Minibinder substitutions against a nucleoid-associated protein from Carboxydothermus

The target is a nucleoid-associated protein from Carboxydothermus, possibly shown here as a single domain.

Target sequence: MVSKGKQEVEKLDLDKLLAQGKKELLAKKIETVSPGGGIKVVLNGLMEVMEIKISPSLFKEEKVEYLEKLLKETFNLAAKRAQKIIAEEVEKNLSNSPLSNLFNLFG

Starting binder, a 76-residue minibinder: SDEEVEELVRRLAAIVSEVRPEALPEFLDGLAEILRSRGASPEEVAEAFDDALEAWRRTQRRIVEELRRNVEEARR

Here is the predicted structure of the unmutated complex.
Amino acid sequence: MVSKGKQEVEKLDLDKLLAQGKKELLAKKIETVSPGGGIKVVLNGLMEVMEIKISPSLFKEEKVEYLEKLLKETFNLAAKRAQKIIAEEVEKNLSNSPLSNLFNLFG
Amino acid sequence: SDEEVEELVRRLAAIVSEVRPEALPEFLDGLAEILRSRGASPEEVAEAFDDALEAWRRTQRRIVEELRRNVEEARR
């Protein structure tokens, strides 16, 4: 039977790590610019939209279908880049886990 | 006109919302992987999913606001 004190310590450490992980992801800004520079999308590491900037020239009537296509493409790319950033953060956090350090201390 | 602005904003927002469905499951899978690697229980993972879905809903409102700003600035 694993001691109750160990389980409580692990829960407190997990709450702290989750808060730190969210804070680190929120601080990440992923800027994605469309080919030609007409659209910029900024996401954070939780995939929240922070900014959308569209060149005024893309709002001309003859360009509306191009604007729609480019916006879709730019958001697809932004989402893929955000997923890559999250995956890199997962790998980093596994390497720096405080729980592995605790095992060494008791070891 | 204001009606033309809102219609264009709705069209563009619908396009952006359509893009997000595939990315949301992959994001949730990544979040679950991080939490499970740190010993999170199924209940803690479920709470994190609820938080992420709420953030996603807030982002939908933000997208509409950002698109409206761009449309209005372009039509000045």

The structures and binding effects below are all computed from structure-based predictions; none has been measured.

1. The first round makes F27M/R38A/N70Q. On helix 1 of the binder, Phe27 packs on the target's Met47 and Ile86, and Arg38 lies along Leu14 and Leu17. On helix 2, Asn70 hydrogen-bonds to the backbone of target strand residues Ile52 and Ile54 and packs on Lys53, Ile54 and Phe59. Binding to the target is examined for F27M/R38A/N70Q, and the predicted result is a plain loss relative to the starting design, which stays the current lead. The model gives no dependable view of the new contacts. Three established contact points change at once, so the loss can't be assigned to any one of them.

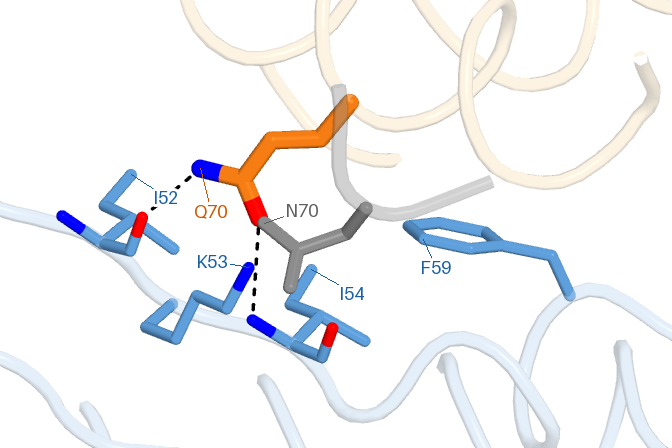
N70Q on the binder, with the old side chain in gray, the new one in orange and target residues Ile52, Lys53, Ile54 and Phe59 in blue. Throughout, dashed lines are the polar contacts of just the one model drawn; the discussion ignores those that don't recur across predictions.

2. Next comes L35Q/R38Q/G39F. Leu35, on helix 1, packs on the target's Leu18; Arg38 covers Leu14 and Leu17; Gly39, in the loop between the helices, only grazes Leu14. Carrying L35Q/R38Q/G39F, the binder is probably much weaker than the current lead, which is kept. The variant's own pose is too uncertain to read. One plausible factor is that Gln35 sets a polar side chain where a greasy one met Leu18, but the three substitutions are not separated.

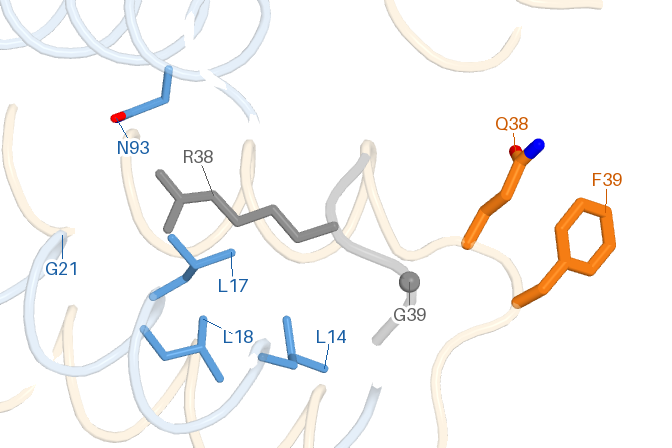
R38Q and G39F laid onto the earlier design's pose, near target residues Leu14, Leu17, Leu18, Gly21 and Asn93.

3. This round pairs V19Y on helix 1 with T59L on helix 2. Val19 packs on Lys72, Phe75 and Asn76 of a target helix, while Thr59 packs on Glu48 and Val49 in a target loop. The V19Y/T59L mutant should bind the target far less avidly than the current lead, which therefore stands. No reliable contacts can be listed for either new residue. Tyr is much larger than Val and may not fit the space at position 19, though Leu59 could equally be at fault.

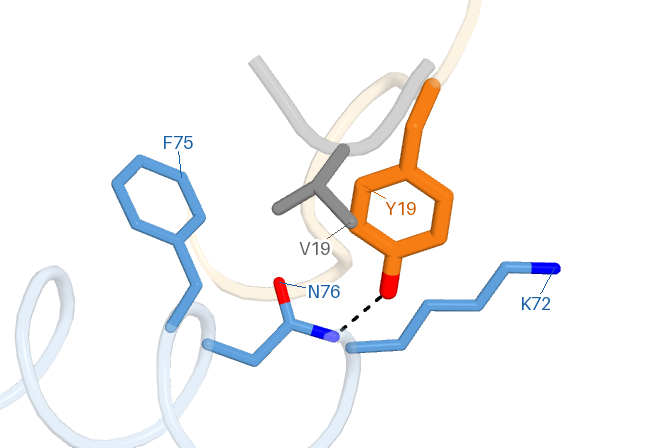
V19Y beside target residues Lys72, Phe75 and Asn76.

4. The substitutions are D51H/R69N/A74V, all on helix 2. Asp51 forms a salt bridge with the target's Lys22, Arg69 just reaches Ile52, and Ala74 packs on Pro56 and Phe59. After D51H/R69N/A74V, the affinity for the target is predicted to be lower, and the current lead is unchanged. Val74 keeps both of its predecessor's contacts, but His51 merely brushes Leu18 and Asn69 has no lasting contact. Binder Arg58 now sits near Lys22, like charge facing like. Losing the negative charge of Asp51 is a likely contributor, though not an isolated one.

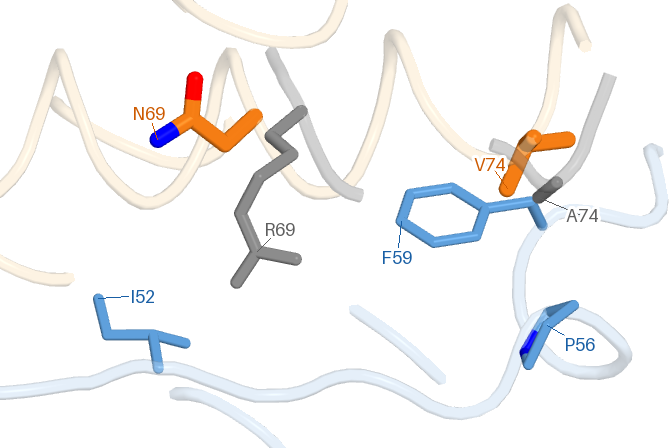
R69N and A74V near target residues Ile52, Pro56 and Phe59.

5. N70S is tried alone. Asn70 is the helix 2 residue that hydrogen-bonds to the backbone of Ile52 and Ile54 and packs on Lys53, Ile54 and Phe59. For variant N70S on the binder, predicted affinity is decreased relative to the current lead, which remains in place. The new contacts are not confidently modelled. Ser is polar like Asn but shorter, so it may fail to span the same group of target residues.

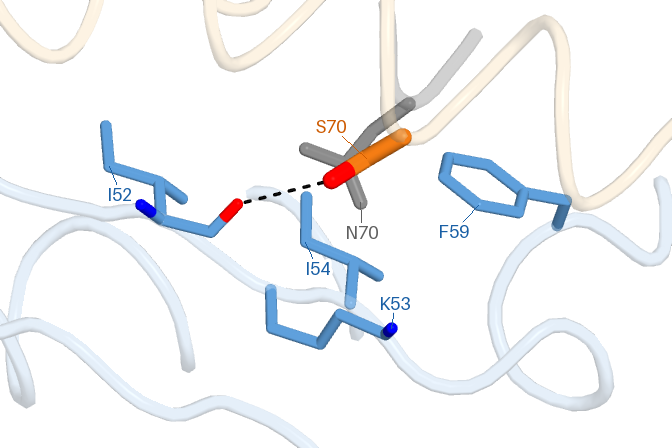
N70S near target residues Ile52, Lys53, Ile54 and Phe59.

6. Here the set is E26I/F27E/E44P. Glu26 lightly touches the target's Gln83, and its helix 1 neighbor Phe27 packs on Met47 and Ile86. Glu44, on helix 2, lies close to Asp15, an unfavorable pairing of negative charges. The complex formed by the target and the binder bearing E26I/F27E/E44P is likely much looser than with the current lead, which is retained. No trustworthy pose shows why. A charged Glu27 facing Met47 and Ile86 is a reasonable suspect, but the combination doesn't prove it.

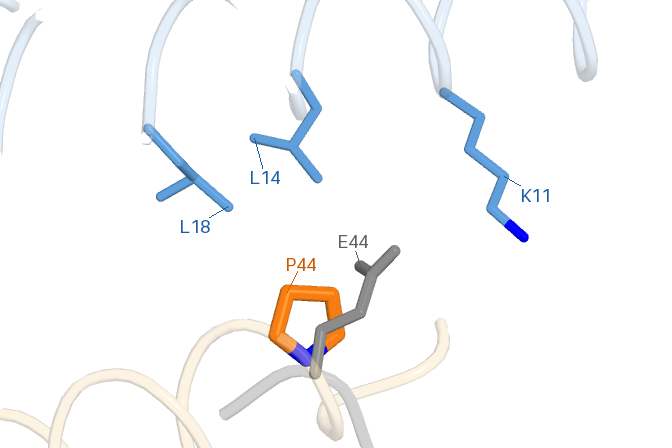
E44P laid onto the earlier design's pose, near target residues Lys11, Leu14 and Leu18.

7. R20Q/R38M/N70K changes three polar residues. On helix 1, Arg20 hydrogen-bonds to the backbone of the target's Met47 and Arg38 packs on Leu14 and Leu17; on helix 2, Asn70 holds the Ile52 and Ile54 backbone. Binding to the target is examined for R20Q/R38M/N70K, and the prediction is a large loss relative to the current lead, so nothing is carried forward. The modelled contacts are not firm enough to interpret. Lys70 would bring a positive charge close to the target's Lys53, which may contribute.

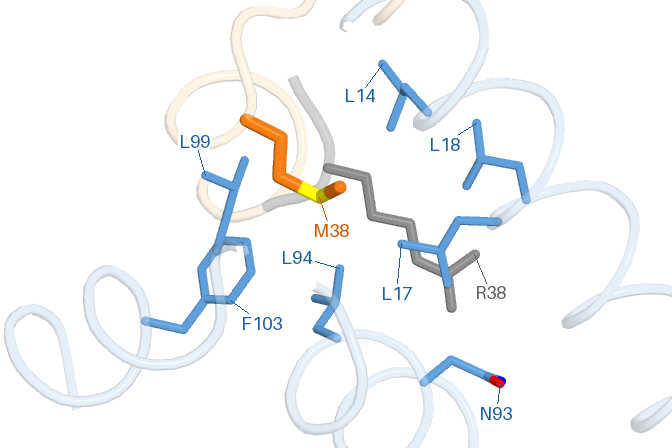
R38M near target residues Leu14, Leu17, Leu18, Asn93, Leu94, Leu99 and Phe103.

8. The pair is E33Q/E66I. Glu33, on helix 1, has no steady contact with the target. Glu66, on helix 2, packs on Ile52 and hydrogen-bonds to its backbone. Carrying E33Q/E66I, the binder is probably about as strong as the current lead, which is left as it was. Gln33 also makes no lasting contact, while Ile66 still packs on Ile52 without the hydrogen bond. Greasy contact between the two isoleucines may make up for that lost bond.

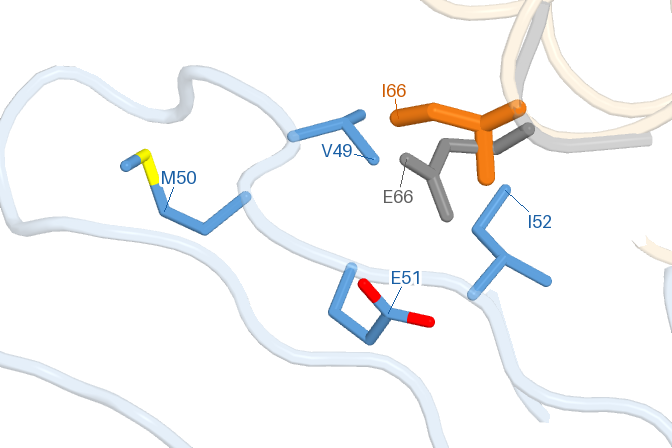
E66I, from the pair E33Q/E66I, near target residues Val49, Met50, Glu51 and Ile52.

9. E66I now stands alone, again replacing the Glu that packs on Ile52 and bonds to its backbone. The E66I mutant should bind the target about as the current lead does, and the lead is not replaced. Ile66 once more packs on Ile52 and gives up the hydrogen bond. This isolates the substitution: position 66 appears to accept either a polar or a greasy side chain.

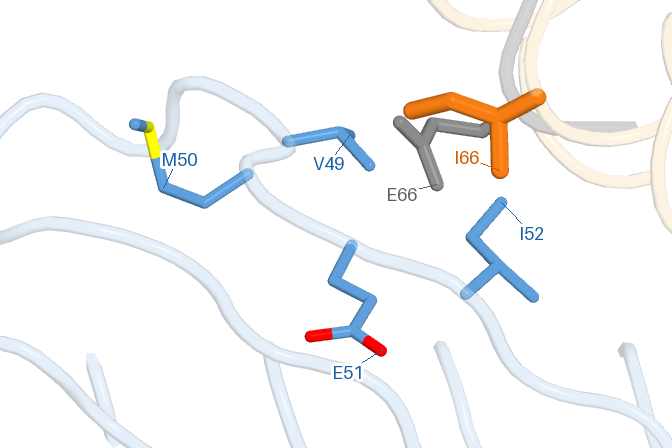
E66I as a single substitution, near target residues Val49, Met50, Glu51 and Ile52.

10. This round joins I34L on helix 1 to T59S on helix 2. Ile34 packs on the target's Val90, and Thr59 on Glu48 and Val49. After I34L/T59S, the affinity for the target is predicted to be higher, and the variant becomes the current lead. Leu34 now reaches Glu89 as well as Val90. Ser59 packs on Glu48 and hydrogen-bonds to the backbone of Val49, although binder Ala55 loses its contact with Glu48. The added contacts fit the gain, but the share of each substitution is unknown.

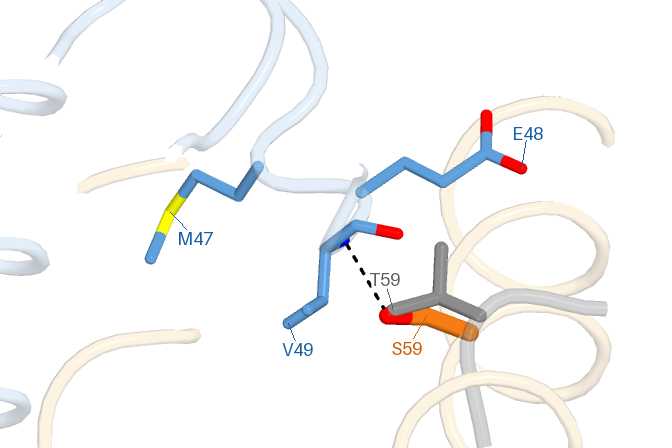
T59S near target residues Met47, Glu48 and Val49.

11. Two helix 2 residues change in D51Q/N70W. Asp51 has its salt bridge with Lys22; Asn70 has its hydrogen bonds to the Ile52 and Ile54 backbone and its packing on Lys53, Ile54 and Phe59. For variant D51Q/N70W on the binder, predicted affinity is greatly decreased relative to the current lead, which continues. The pose can't be trusted in detail. Gln51 lacks the charge to pair with Lys22, and Trp70 may be too bulky for the space Asn occupied.

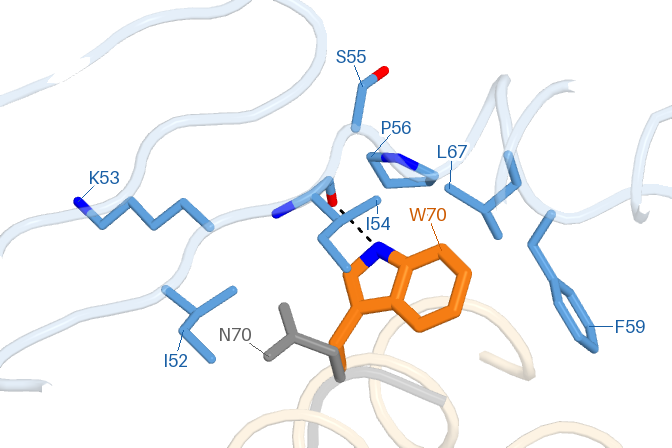
N70W near target residues Ile52, Lys53, Ile54, Ser55, Pro56, Phe59 and Leu67.

12. L31F is a single substitution on helix 1, where Leu31 makes only slight contact with the target's Ile86. The complex formed by the target and the binder bearing L31F is likely looser than with the current lead, which holds its place. Phe31 finds no steady partner on the target. So small a change in contact doesn't really explain the loss; a poor fit for the larger ring is only a possibility.

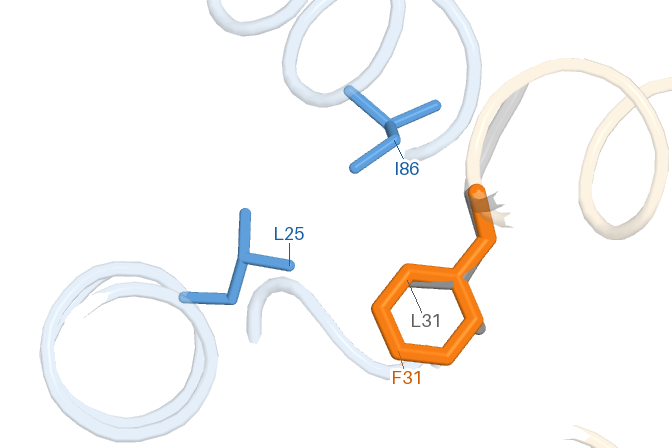
L31F near target residues Leu25 and Ile86.

13. N70V replaces the Asn that hydrogen-bonds to the Ile52 and Ile54 backbone and packs on Lys53, Ile54 and Phe59. Binding to the target is examined for N70V, and the predicted result is a large loss relative to the current lead, which is kept. The new contacts are not resolved with confidence. Val is close to Asn in size but can't form side-chain hydrogen bonds, so polarity probably matters here.

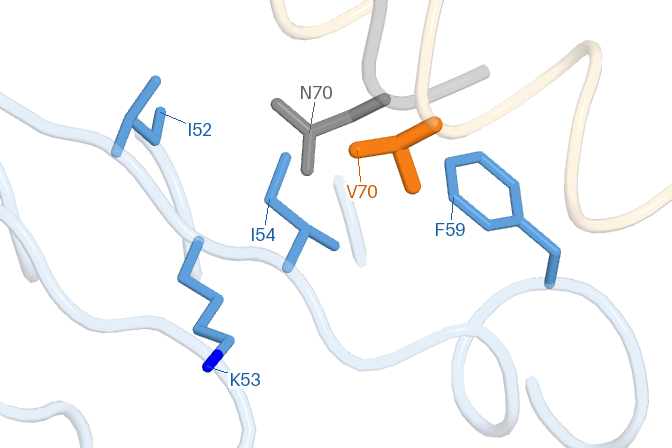
N70V near target residues Ile52, Lys53, Ile54 and Phe59.

14. F27V trims a helix 1 side chain that packs on the target's Leu46, Met47 and Ile86. Carrying F27V, the binder is probably weaker than the current lead, which does not change. Val27 still packs on Ile86 but no longer on Leu46 or Met47. The smaller side chain likely leaves part of this greasy surface uncovered.

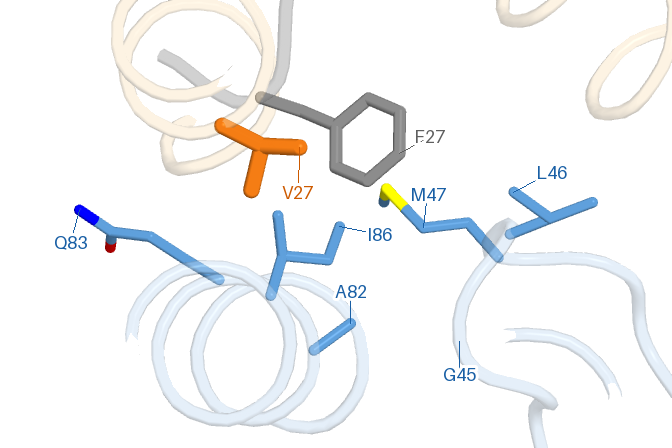
F27V near target residues Gly45, Leu46, Met47, Ala82, Gln83 and Ile86.

15. The set is R20L/R38H/E44Q. In the current lead, Arg20 only skims Met47, Arg38 makes light contact with Leu14, Gly21, Glu89 and Asn93, and Glu44 sits near the like-charged Asp15. The R20L/R38H/E44Q mutant should bind the target more avidly than the current lead, and it takes over that role. Leu20 packs on Phe75, His38 on Leu94, and Gln44 hydrogen-bonds to Asp15 while packing on Leu18. Val19 loses its contact with Lys72. Removing the charge clash at Asp15 probably helps, but the three substitutions are not separated.

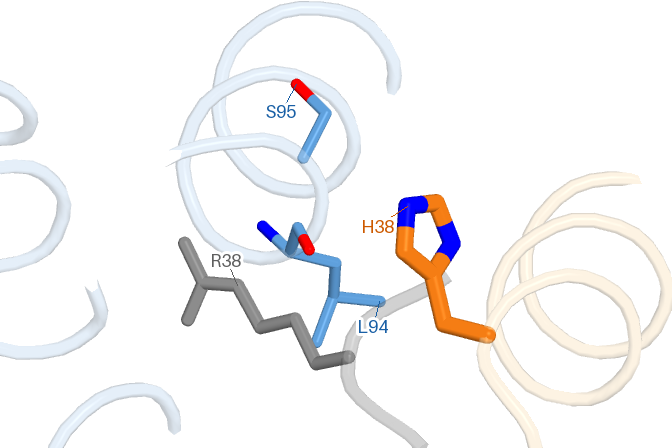
R38H near target residues Leu94 and Ser95, with the old binder laid onto the new pose.

16. A55I/R58Y/R62M alters three helix 2 residues that meet the target's Leu46 to Met50 stretch. Ala55 packs on Leu46 and Glu48; Arg58 packs on Glu48 and forms a salt bridge with it; Arg62 also pairs with Glu48, hydrogen-bonds to the Val49 backbone and packs on Met50. After A55I/R58Y/R62M, the affinity for the target is predicted to be lower, and the current lead stays. Ile55 keeps only Glu48, Tyr58 has no steady contact, and Met62 just grazes Val49. Removing both positive charges facing Glu48 is the likeliest cause.

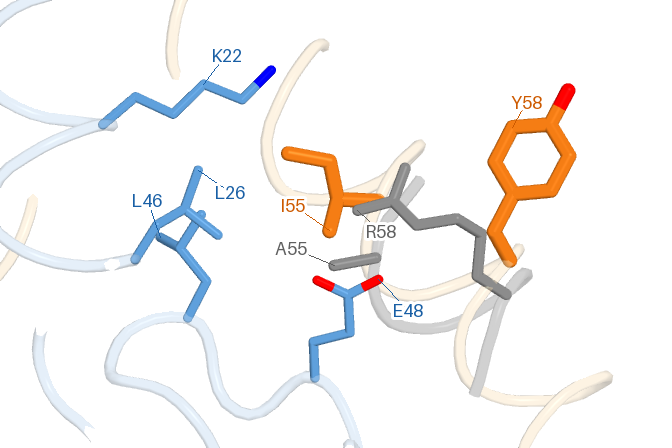
A55I and R58Y near target residues Lys22, Leu26, Leu46 and Glu48.

17. L34N/L35V/E66V spans both helices. Leu34 packs on Val90 and Glu91, Leu35 lightly touches Leu18 and Leu94, and Glu66 packs on Glu51 and Ile52 with a hydrogen bond to the Ile52 backbone. For variant L34N/L35V/E66V on the binder, predicted affinity is greatly decreased relative to the current lead, which is retained. Asn34 keeps Val90 alone, Val35 has no steady contact, and Val66 packs only on Ile52. Thinner greasy cover on helix 1 may contribute, but the set leaves the blame shared.

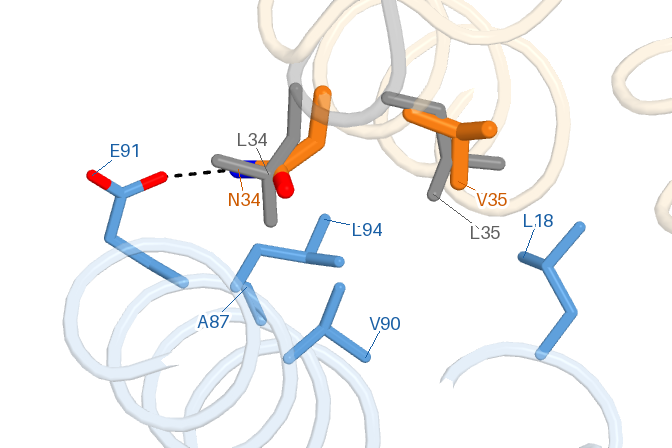
L34N and L35V near target residues Leu18, Ala87, Val90, Glu91 and Leu94.

18. V16P places a proline within helix 1, where Val16 packs on the target's Leu71 and Phe75. The complex formed by the target and the binder bearing V16P is likely tighter than with the current lead, and V16P is carried forward. Pro16 keeps Phe75 but drops Leu71, which Ile15 now covers. Arg11 also packs on Glu68, and Phe27 on Ala82. Proline usually disfavors the middle of a helix, so the gain is surprising; the contacts gained nearby offer only a partial explanation.

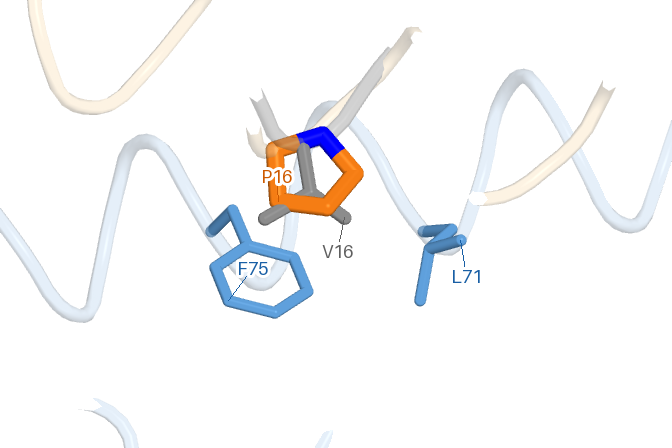
V16P near target residues Leu71 and Phe75.

The overall best design carries V16P/R20L/I34L/R38H/E44Q/T59S and is predicted to bind far more strongly than the starting binder.

Final binder: SDEEVEELVRRLAAIPSEVLPEALPEFLDGLAELLRSHGASPEQVAEAFDDALEAWRRSQRRIVEELRRNVEEARR

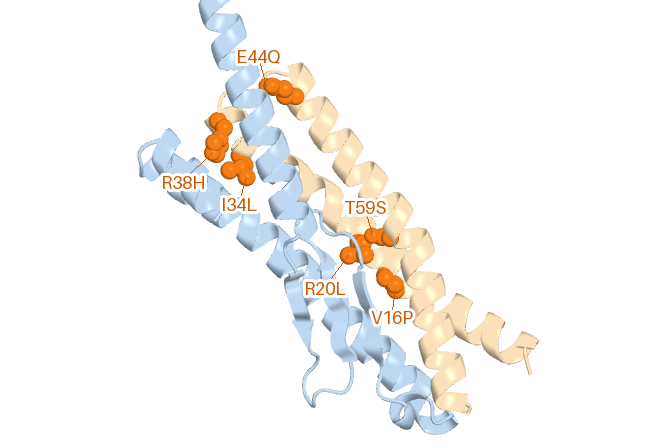
The whole final complex, with the target pale blue, the binder pale orange and the side chains that differ from the start shown as orange spheres.

What this target wants from a binder

The predictions favor a two-helix grip. Helix 1 needs greasy side chains: Leu8, Leu12 and Ile15 against Phe59, Leu67 and Leu71, then Phe27 over Leu46, Met47 and Ile86. Phe27 is best kept large, since Val alone is predicted to weaken binding. Leu31 is also best left alone, for reasons the contacts don't show. Leu34 suits Val90, though its benefit was seen only together with Ser59. Proline at 16 is favored in this design, but is not a general rule for helices.

Helix 2 needs polar and charged side chains in the right places. Asn70 is the clearest case: Ser and Val each lose on their own, and the sets containing Gln, Lys or Trp lose too, so both its size and its polarity seem to matter. Asp51 opposite Lys22, and Arg58 and Arg62 near Glu48, are worth keeping, although their replacements were tested only in groups. Position 66 is more forgiving, with Glu and Ile predicted to be equivalent.

Near Asp15, the predictions favor neutral Gln44 over Glu, with Leu20 and His38 as part of the same untangled set. What to avoid is a negative charge beside Asp15, the loss of charges that pair with Lys22 or Glu48, a shrunken Phe27, and any replacement of Asn70 tried here.